# Fitting a nanobody to the mixed surface of HesB

How can one binder satisfy a surface where oily rings lie beside charges of both signs? Aromatic side chains favor burial, while charged groups give up their water reluctantly unless a partner is waiting. This site on the Fe-S cluster assembly protein HesB, from Paenibacillaceae, poses that problem for a nanobody of 117 residues.

Target sequence: MTFHVTDEAIRNFQHEWGLKEGQYVRIYAKYSGGGSDAFSVGLNVSVEPIDPAIVKTIGGYRFFVEKSDEWIIRDARLSIDSGQEGIFFKL

Starting nanobody: QLQLVESGGGLVQAGGSMRLSCAASGFSYVEFIGWHRQAPGKQRELVAKIVFGFALYDDSVKGRFTISRDNTKNTVYLQMNSLKVEDTAVYYCAALVDLRNRYRVYWGQGTQVTVSS

Predicted structure:
């Protein structure tokens, strides 16, 4: 079980987000209060790992999932990609 | 319409100070807002940003630059002190917006800062 970050997303993180080499990127579940969906995928670039299930270096950035969010990647293949409208996610 | 409007750039002598302003309008949700710069022949790099109320700085400007935010005016400032020739660049205001299922960065037009020796 894992996740993928495309080259297009890496270029967007570098050029649009201004992320520096070695920077941590947390992948986490965002929960709405009452919609039809249980969650959406979020990114947080201002935190370091506390108790991660996985840490992967992709394109010079350290992407991680905390143990509390491990289920996001257990049963699905998460993709972080970039297009005309910015960074988006596929499950 | 979403807009970021920079002001405050210009010419300044080394050792001097300058304050940049960025007024943001039309944004409903912003993950961070701050400043990047691009010197001739170099990649655009982060200078400073505010993320959830916390200021983060590039090491090259720590102690010399201060980012601040006026939430009542939806405006972000960059106070630049002890300026060096190496600080010469186009400075861009940038805002990262969470659009629910995607993230997009919006950029201002840029303002030139030139530090003369």
């Amino acid at each position: 079980m894992t996740f993928h970050v495309t080259d297009e997303a890496i270029r967007n993180f570098q050029h649009e987000w201004g992320l520096k080499e070695g920077q941590y990127v947390r992948i986490y579940a965002k929960y709405s209060g009452g919609g039809s969906d249980a969650f959406s995928v979020g990114l947080n670039v201002s935190v370091e790992p506390i108790d991660p299930a996985i840490v992967k270096t992709i394109g010079g950035y350290r992407f991680f999932v905390e143990k509390s969010d491990e289920w996001i990647i257990r049963d699905a293949r998460l993709s972080i990609d970039s297009g005309q409208e910015g960074i988006f996610f596929k499950l | 319409q979403l807009q970021l409007v920079e002001s405050g750039g210009g010419l300044v002598q080394a050792g001097g100070s300058m304050r940049l302003s960025c007024a943001a309008s039309g944004f409903s949700y912003v993950e961070f807002i701050g400043w990047h710069r691009q010197a001739p022949g170099k990649q655009r790099e982060l200078v400073a940003k505010i993320v959830f109320g916390f200021a983060l700085y590039d090491d090259s400007v720590k102690g010399r630059f201060t980012i601040s935010r006026d939430n009542t005016k939806n405006t972000v400032y960059l106070q630049m002190n002890s300026l060096k020739v190496e600080d010469t660049a186009v400075y861009y205001c940038a805002a990262l917006v969470d659009l629910r299922n995607r993230y997009r960065v919006y950029w201002g037009q840029g303002t030139q800062v030139t530090v003369s020796s």

All structures, and all verdicts on whether binding rises, falls or holds, are computed rather than measured. Numbering runs sequentially along each chain, without an antibody scheme. Each trial makes one replacement in the best design so far, whose variable loops are called CDR1, CDR2 and CDR3.

## Charged side chains in CDR3 and CDR2

Binder Arg104, in CDR3, rests against target Glu85. What does p.Arg104Tyr do to the interaction? It loosens it sharply in the prediction, and no reliable bound arrangement emerges. A positive side chain probably suits this acidic neighbor better than a neutral ring does.

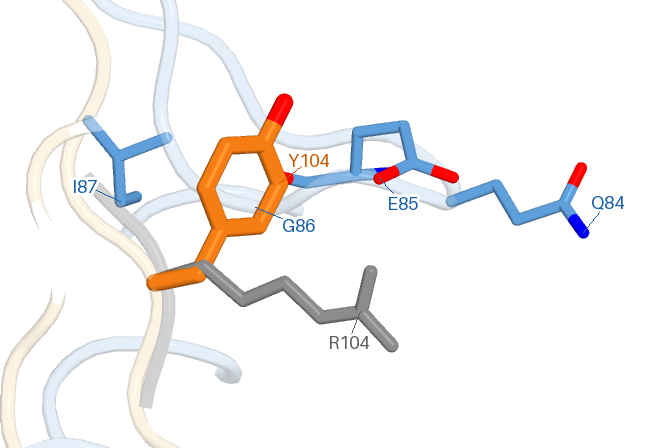
The p.Arg104Tyr variant is laid onto the earlier pose near target Gln84, Glu85, Gly86 and Ile87, with the old side chain gray, the new one orange and target residues blue. Each close-up shows one of several predicted models, with close polar atoms joined by dashes; some don't hold up in repeat predictions, and the text doesn't count them.

Binder Asp58, in CDR2, forms a salt bridge with target Lys20. Suppose p.Asp58Tyr is introduced: what happens to binding? It is predicted to weaken greatly. The nanobody's placement becomes uncertain, plausibly because tyrosine offers the lysine no opposite charge.

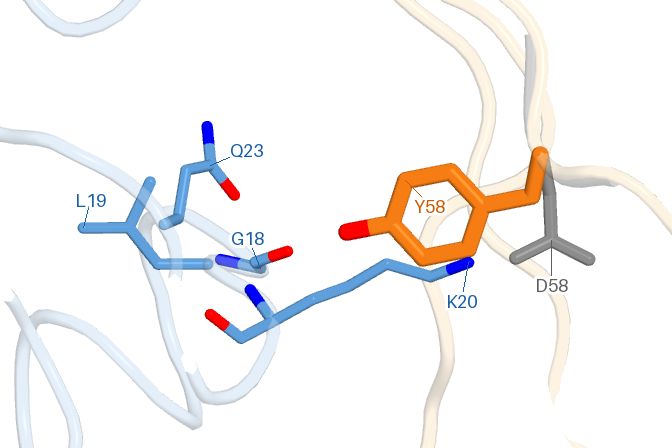
The p.Asp58Tyr variant is laid onto the earlier pose near target Gly18, Leu19, Lys20 and Gln23.

In CDR3, binder Asp98 makes a salt bridge to target Lys30. Does p.Asp98Glu leave the nanobody with a stronger or a weaker hold on the target? Far weaker, by computation, with no dependable pose. The charge is unchanged, so glutamate's extra carbon may put it in the wrong place.

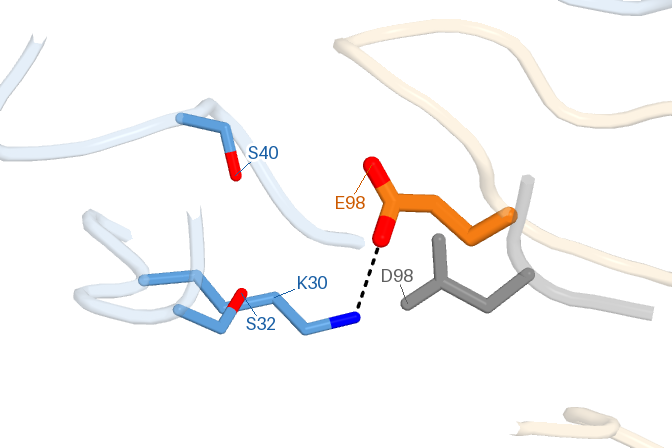
The p.Asp98Glu replacement is shown with target Lys30, Ser32 and Ser40.

## Contacts around the target's strands and loops

Binder Phe52, in CDR2, only grazes target Asn44 and Ser46. How does p.Phe52Leu compare in affinity with the best design so far? It is predicted to fall far short, and its docking is unresolved. Such faint original contacts do not explain so large a loss.

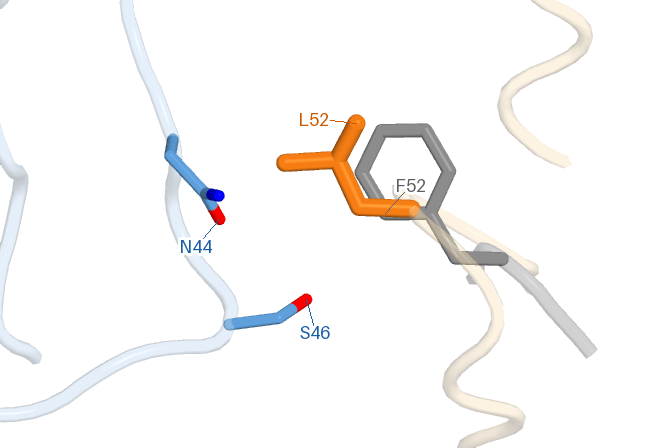
The p.Phe52Leu replacement is shown beside target Asn44 and Ser46.

Binder Arg102, in CDR3, lies against target Glu85 and Phe88. Does p.Arg102Ser undermine what the design already does well? Yes, predicted binding drops. Serine keeps the contact with target Phe88 but loses Glu85, probably for lack of reach and charge. Elsewhere, binder Phe52 takes over from binder Val51 against target Ser46.

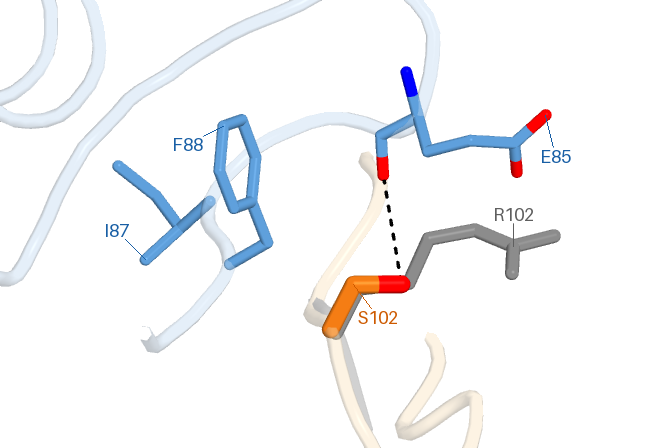
The p.Arg102Ser replacement appears with target Glu85, Ile87 and Phe88.

Might p.Arg102Asn, which sets an amide by the same two target residues, bind more poorly than the best design so far? Yes, much poorer binding is expected, and no convincing complex forms. Polarity alone seems a poor substitute for arginine's long, charged arm.

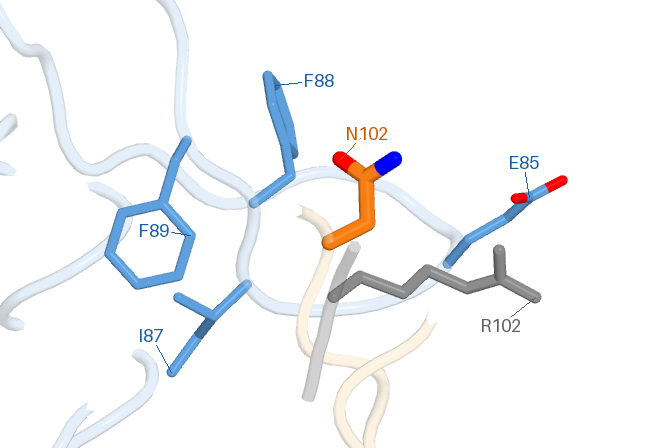
The p.Arg102Asn replacement appears with target Glu85, Ile87, Phe88 and Phe89.

Binder Tyr103, in CDR3, nestles among target Trp17, Gly42, Leu43 and Phe89. Its hydroxyl hydrogen-bonds to the backbone of target Leu43, and its own backbone bonds to that of target Ile87. What does p.Tyr103Phe do to the interaction? It greatly loosens the modelled interaction and leaves the pose in doubt. Only the hydroxyl is removed, which suggests that its hydrogen bond helps seat the ring.

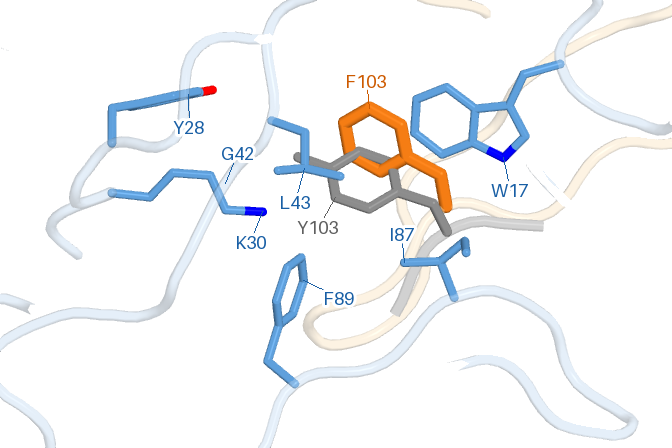
The p.Tyr103Phe variant is laid onto the earlier pose among target residues including Trp17, Gly42, Leu43 and Phe89.

Binder Arg100, also in CDR3, brushes target Lys30 and Ser40. Suppose p.Arg100Gln is made: what becomes of binding? It is expected to weaken severely, with no trustworthy pose to inspect. Arginine's charge or length may matter, but these light contacts leave the cause open.

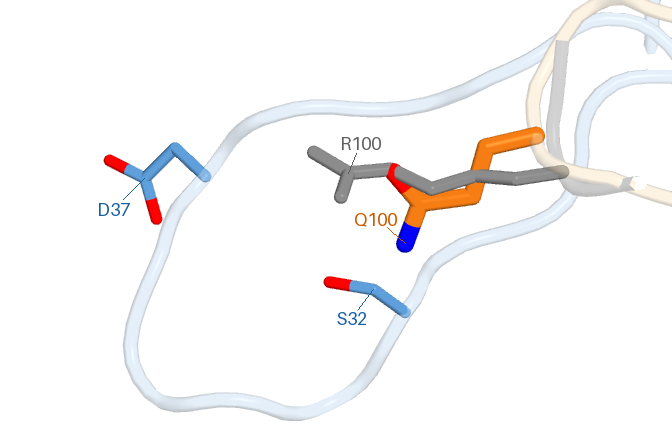
The p.Arg100Gln replacement is shown near target Ser32 and Asp37.

Back at binder Tyr103, whose ring meets target Trp17 and Phe89, is the nanobody's grip firmer or looser with p.Tyr103Glu? Much looser, the prediction says, and the binder finds no clear position. A carboxylate is probably costly to bury among these nonpolar groups, and it cannot reproduce the ring's packing.

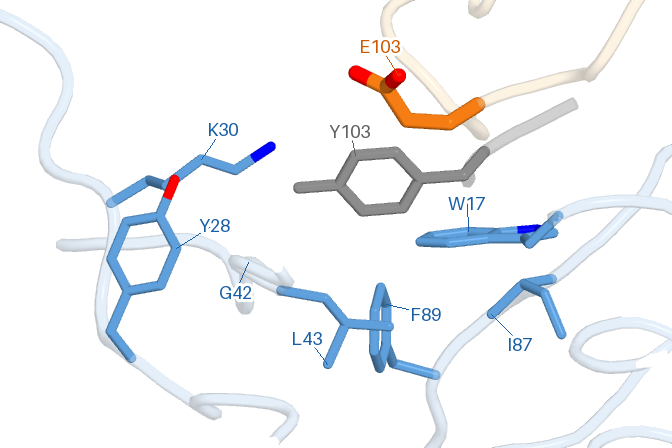
The p.Tyr103Glu variant is laid onto the earlier pose among target residues including Trp17, Lys30, Leu43 and Phe89.

With p.Arg102Thr, a short, branched side chain replaces the arginine spanning target Glu85 and Phe88. How does its affinity compare with that of the best design so far? It falls well short in the computation, without a settled pose. Lost reach and charge are again the likely causes.

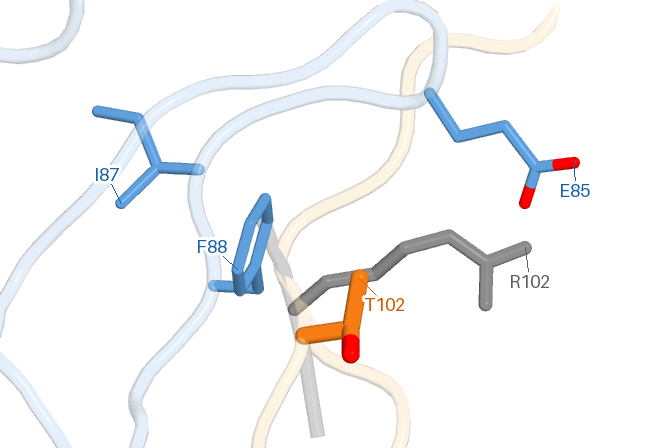
The p.Arg102Thr replacement is drawn with target Glu85, Ile87 and Phe88.

Binder Leu96, in CDR3, presses on target Trp17. Does p.Leu96Tyr undermine the existing fit? Yes, predicted binding suffers badly, and the complex cannot be placed with confidence. The space beside the tryptophan may suit leucine's shape too closely to admit a rigid ring.

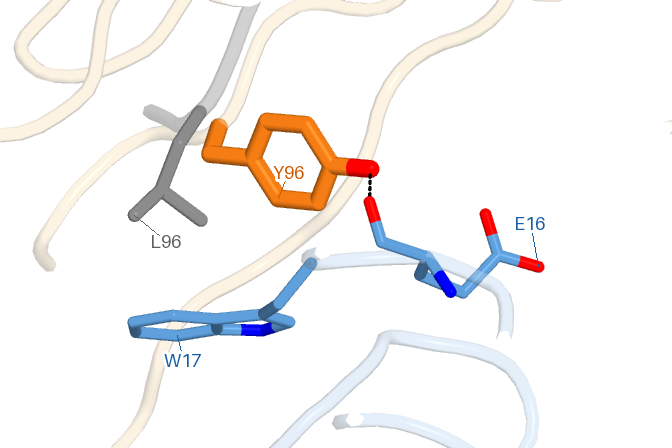
The p.Leu96Tyr replacement is drawn beside target Glu16 and Trp17.

The replacement p.Tyr103Ala puts a methyl group where tyrosine meets target Trp17, Gly42, Leu43 and Phe89. Might this variant bind more poorly? Yes, poorer binding is expected, again with an uncertain pose. Losing both ring and hydroxyl is the likely cost, though the contacts do not explain why alanine fares less badly than phenylalanine. The starting nanobody remains the best design so far.

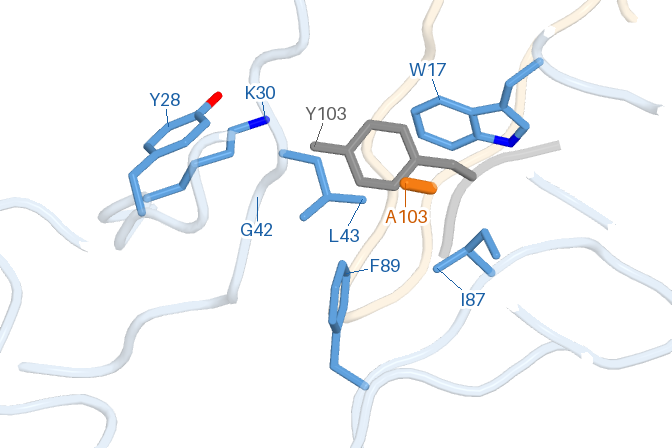
The p.Tyr103Ala replacement is shown among target residues including Trp17, Gly42, Leu43 and Phe89.

Binder Phe52 skims two polar target residues, Asn44 and Ser46. What does p.Phe52Asp do to the interaction? It tightens it greatly in the prediction. The aspartate hydrogen-bonds to target Ser46, which neither a phenylalanine nor a leucine side chain can do, so this patch appears to reward a polar partner. The replacement is carried forward.

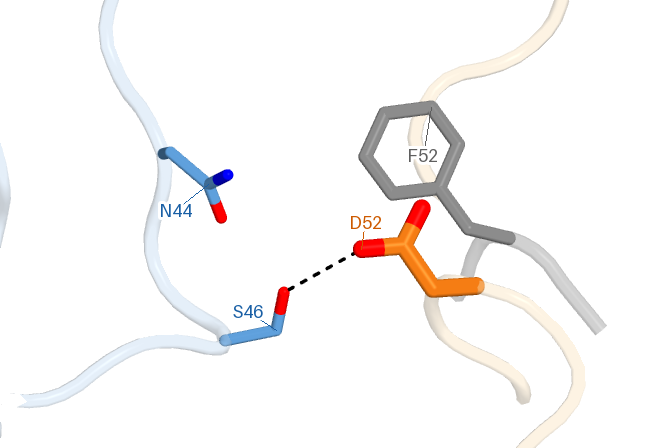
The p.Phe52Asp replacement is shown beside target Asn44 and Ser46.

In this updated design, binder Arg102 lies against target Glu85 and Phe88 and also forms a salt bridge with the glutamate. Suppose p.Arg102Leu is introduced: what happens to binding? It is predicted to weaken steeply. Leucine touches target Glu85 and Gly86 but gives up Phe88 and the salt bridge, while binder Arg100 loses a backbone hydrogen bond to target Ser40. Like the serine, asparagine and threonine variants, this one points to a need for length combined with positive charge.

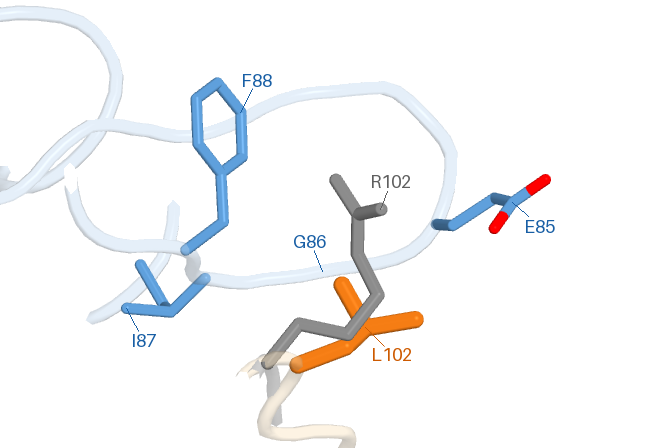
The p.Arg102Leu replacement appears with target Glu85, Gly86, Ile87 and Phe88.

Binder Arg104 still leans on target Glu85. With p.Arg104Asp, does the nanobody hold the target more or less tightly than the best design so far? Far less tightly, as modelled, with no credible bound arrangement. Aspartate probably repels the glutamate, and like tyrosine it removes a positive charge from beside this target loop.

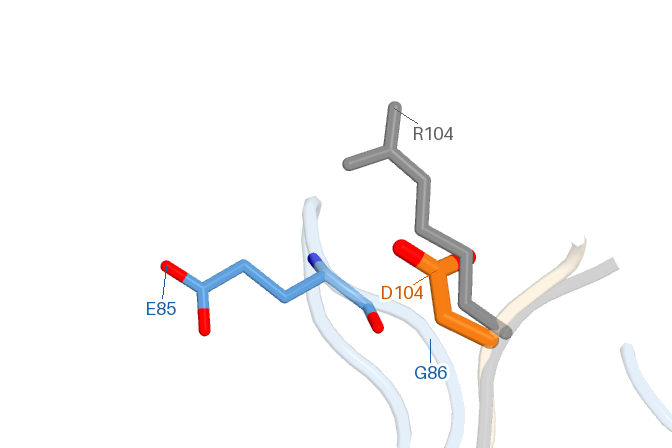
The p.Arg104Asp replacement appears with target Glu85 and Gly86.

## Around the target's helix and neighboring loops

Binder Leu56, in CDR2, has no lasting contact with the target. How does p.Leu56Glu compare in affinity with the best design so far? It is predicted to outperform it, and is kept. The glutamate only grazes target Gln23, but binder Tyr57 gains a backbone hydrogen bond to target Lys20, while binder Trp107 loses its hydrogen bond to target Glu16. An acid near the lysine's loop may help CDR2 settle there.

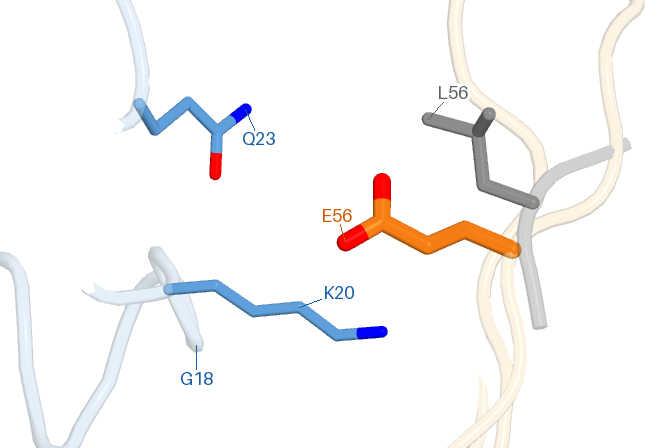
The p.Leu56Glu replacement is drawn near target Gly18, Lys20 and Gln23.

The replacement p.Leu96Ile moves the branch point of the binder side chain resting on target Trp17. Does it undermine the fit? Yes, computed binding declines. Isoleucine still meets the tryptophan, and target Glu16 gains a salt bridge from binder Arg44 and a hydrogen bond from binder Trp107. However, binder Lys49 loses its hydrogen bond to the backbone of target Trp17, and binder Tyr57 loses its bond to target Lys20. The altered shape seems to shift the interface unfavorably.

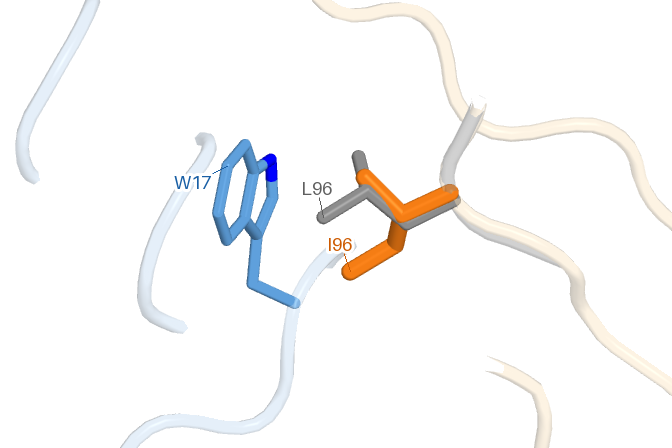
The p.Leu96Ile replacement is drawn beside target Trp17.

Might p.Leu96Lys, which puts a flexible cation in place of that leucine against target Trp17, bind more poorly? Yes, far poorer binding is expected. Lysine keeps the ring contact and binder Trp107 regains its bond to target Glu16, but binder Lys49 again loses its bond to the backbone of target Trp17. Partly burying a charge may add to the cost of abandoning leucine's shape.

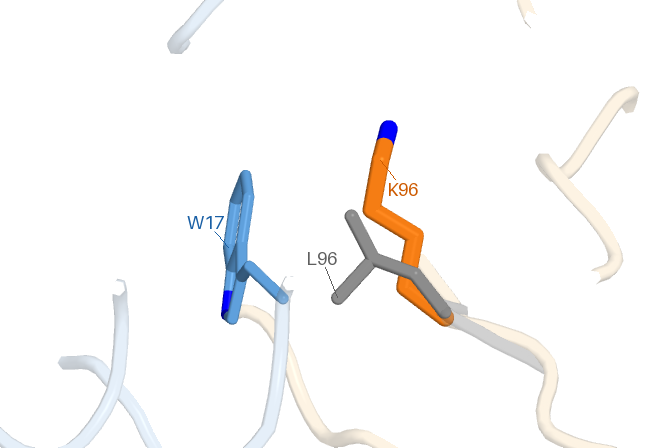
The p.Leu96Lys replacement is shown beside target Trp17.

Binder Ile33, in CDR1, makes no persistent contact with the target. What does p.Ile33Met do to the interaction? It tightens the modelled interaction, and is kept. Methionine has no lasting hold on the target either, but neighboring binder Phe32 now reaches target Val45. Binder Lys62 also comes close to target Lys20, a potentially repulsive pairing. The benefit is presumably indirect, perhaps through repacking that adjusts CDR1.

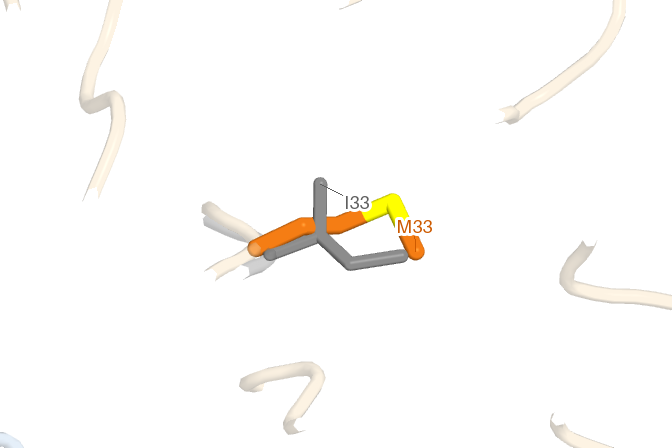
The p.Ile33Met replacement is shown with no target residue close enough to draw.

## The whole interface

The best design overall carries p.Ile33Met, p.Phe52Asp and p.Leu56Glu, and is predicted to bind far better than the starting nanobody, with a confidently modelled interface.

Final nanobody: QLQLVESGGGLVQAGGSMRLSCAASGFSYVEFMGWHRQAPGKQRELVAKIVDGFAEYDDSVKGRFTISRDNTKNTVYLQMNSLKVEDTAVYYCAALVDLRNRYRVYWGQGTQVTVSS

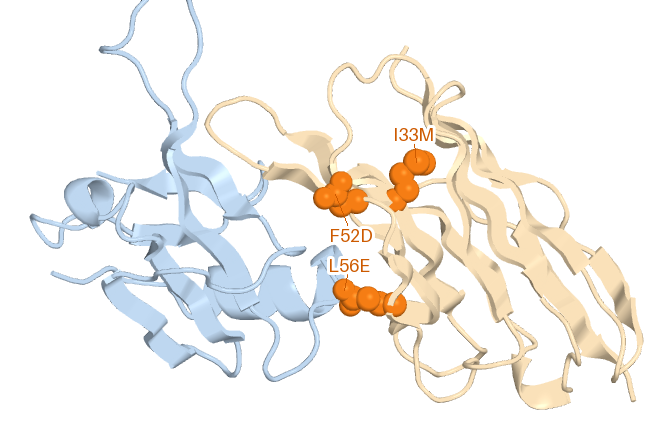
The final complex shows the target in pale blue and the binder in pale orange, with the side chains from p.Ile33Met, p.Phe52Asp and p.Leu56Glu as orange spheres.

What, then, does HesB want from a binder? The predictions favor a center built around target Trp17, with binder Leu96 supplying a precise nonpolar shape and binder Tyr103 supplying both a ring and a hydroxyl for the backbone of target Leu43. Around that center they favor complementary charges: binder Asp58 and Asp98 for target Lys20 and Lys30, and binder Arg102 and Arg104 beside target Glu85. Binder Arg100 is also preferred to glutamine.

In the binder's other loops, the predictions favor a small hydrogen-bond acceptor at position 52 for target Ser46, glutamate at 56 and methionine at 33, the last two probably acting indirectly. They disfavor shortening or neutralizing the arginines, placing charges against the target's tryptophan ring, and assuming that a similar residue will do: an added carbon, a missing hydroxyl or a shifted branch can each lower predicted binding.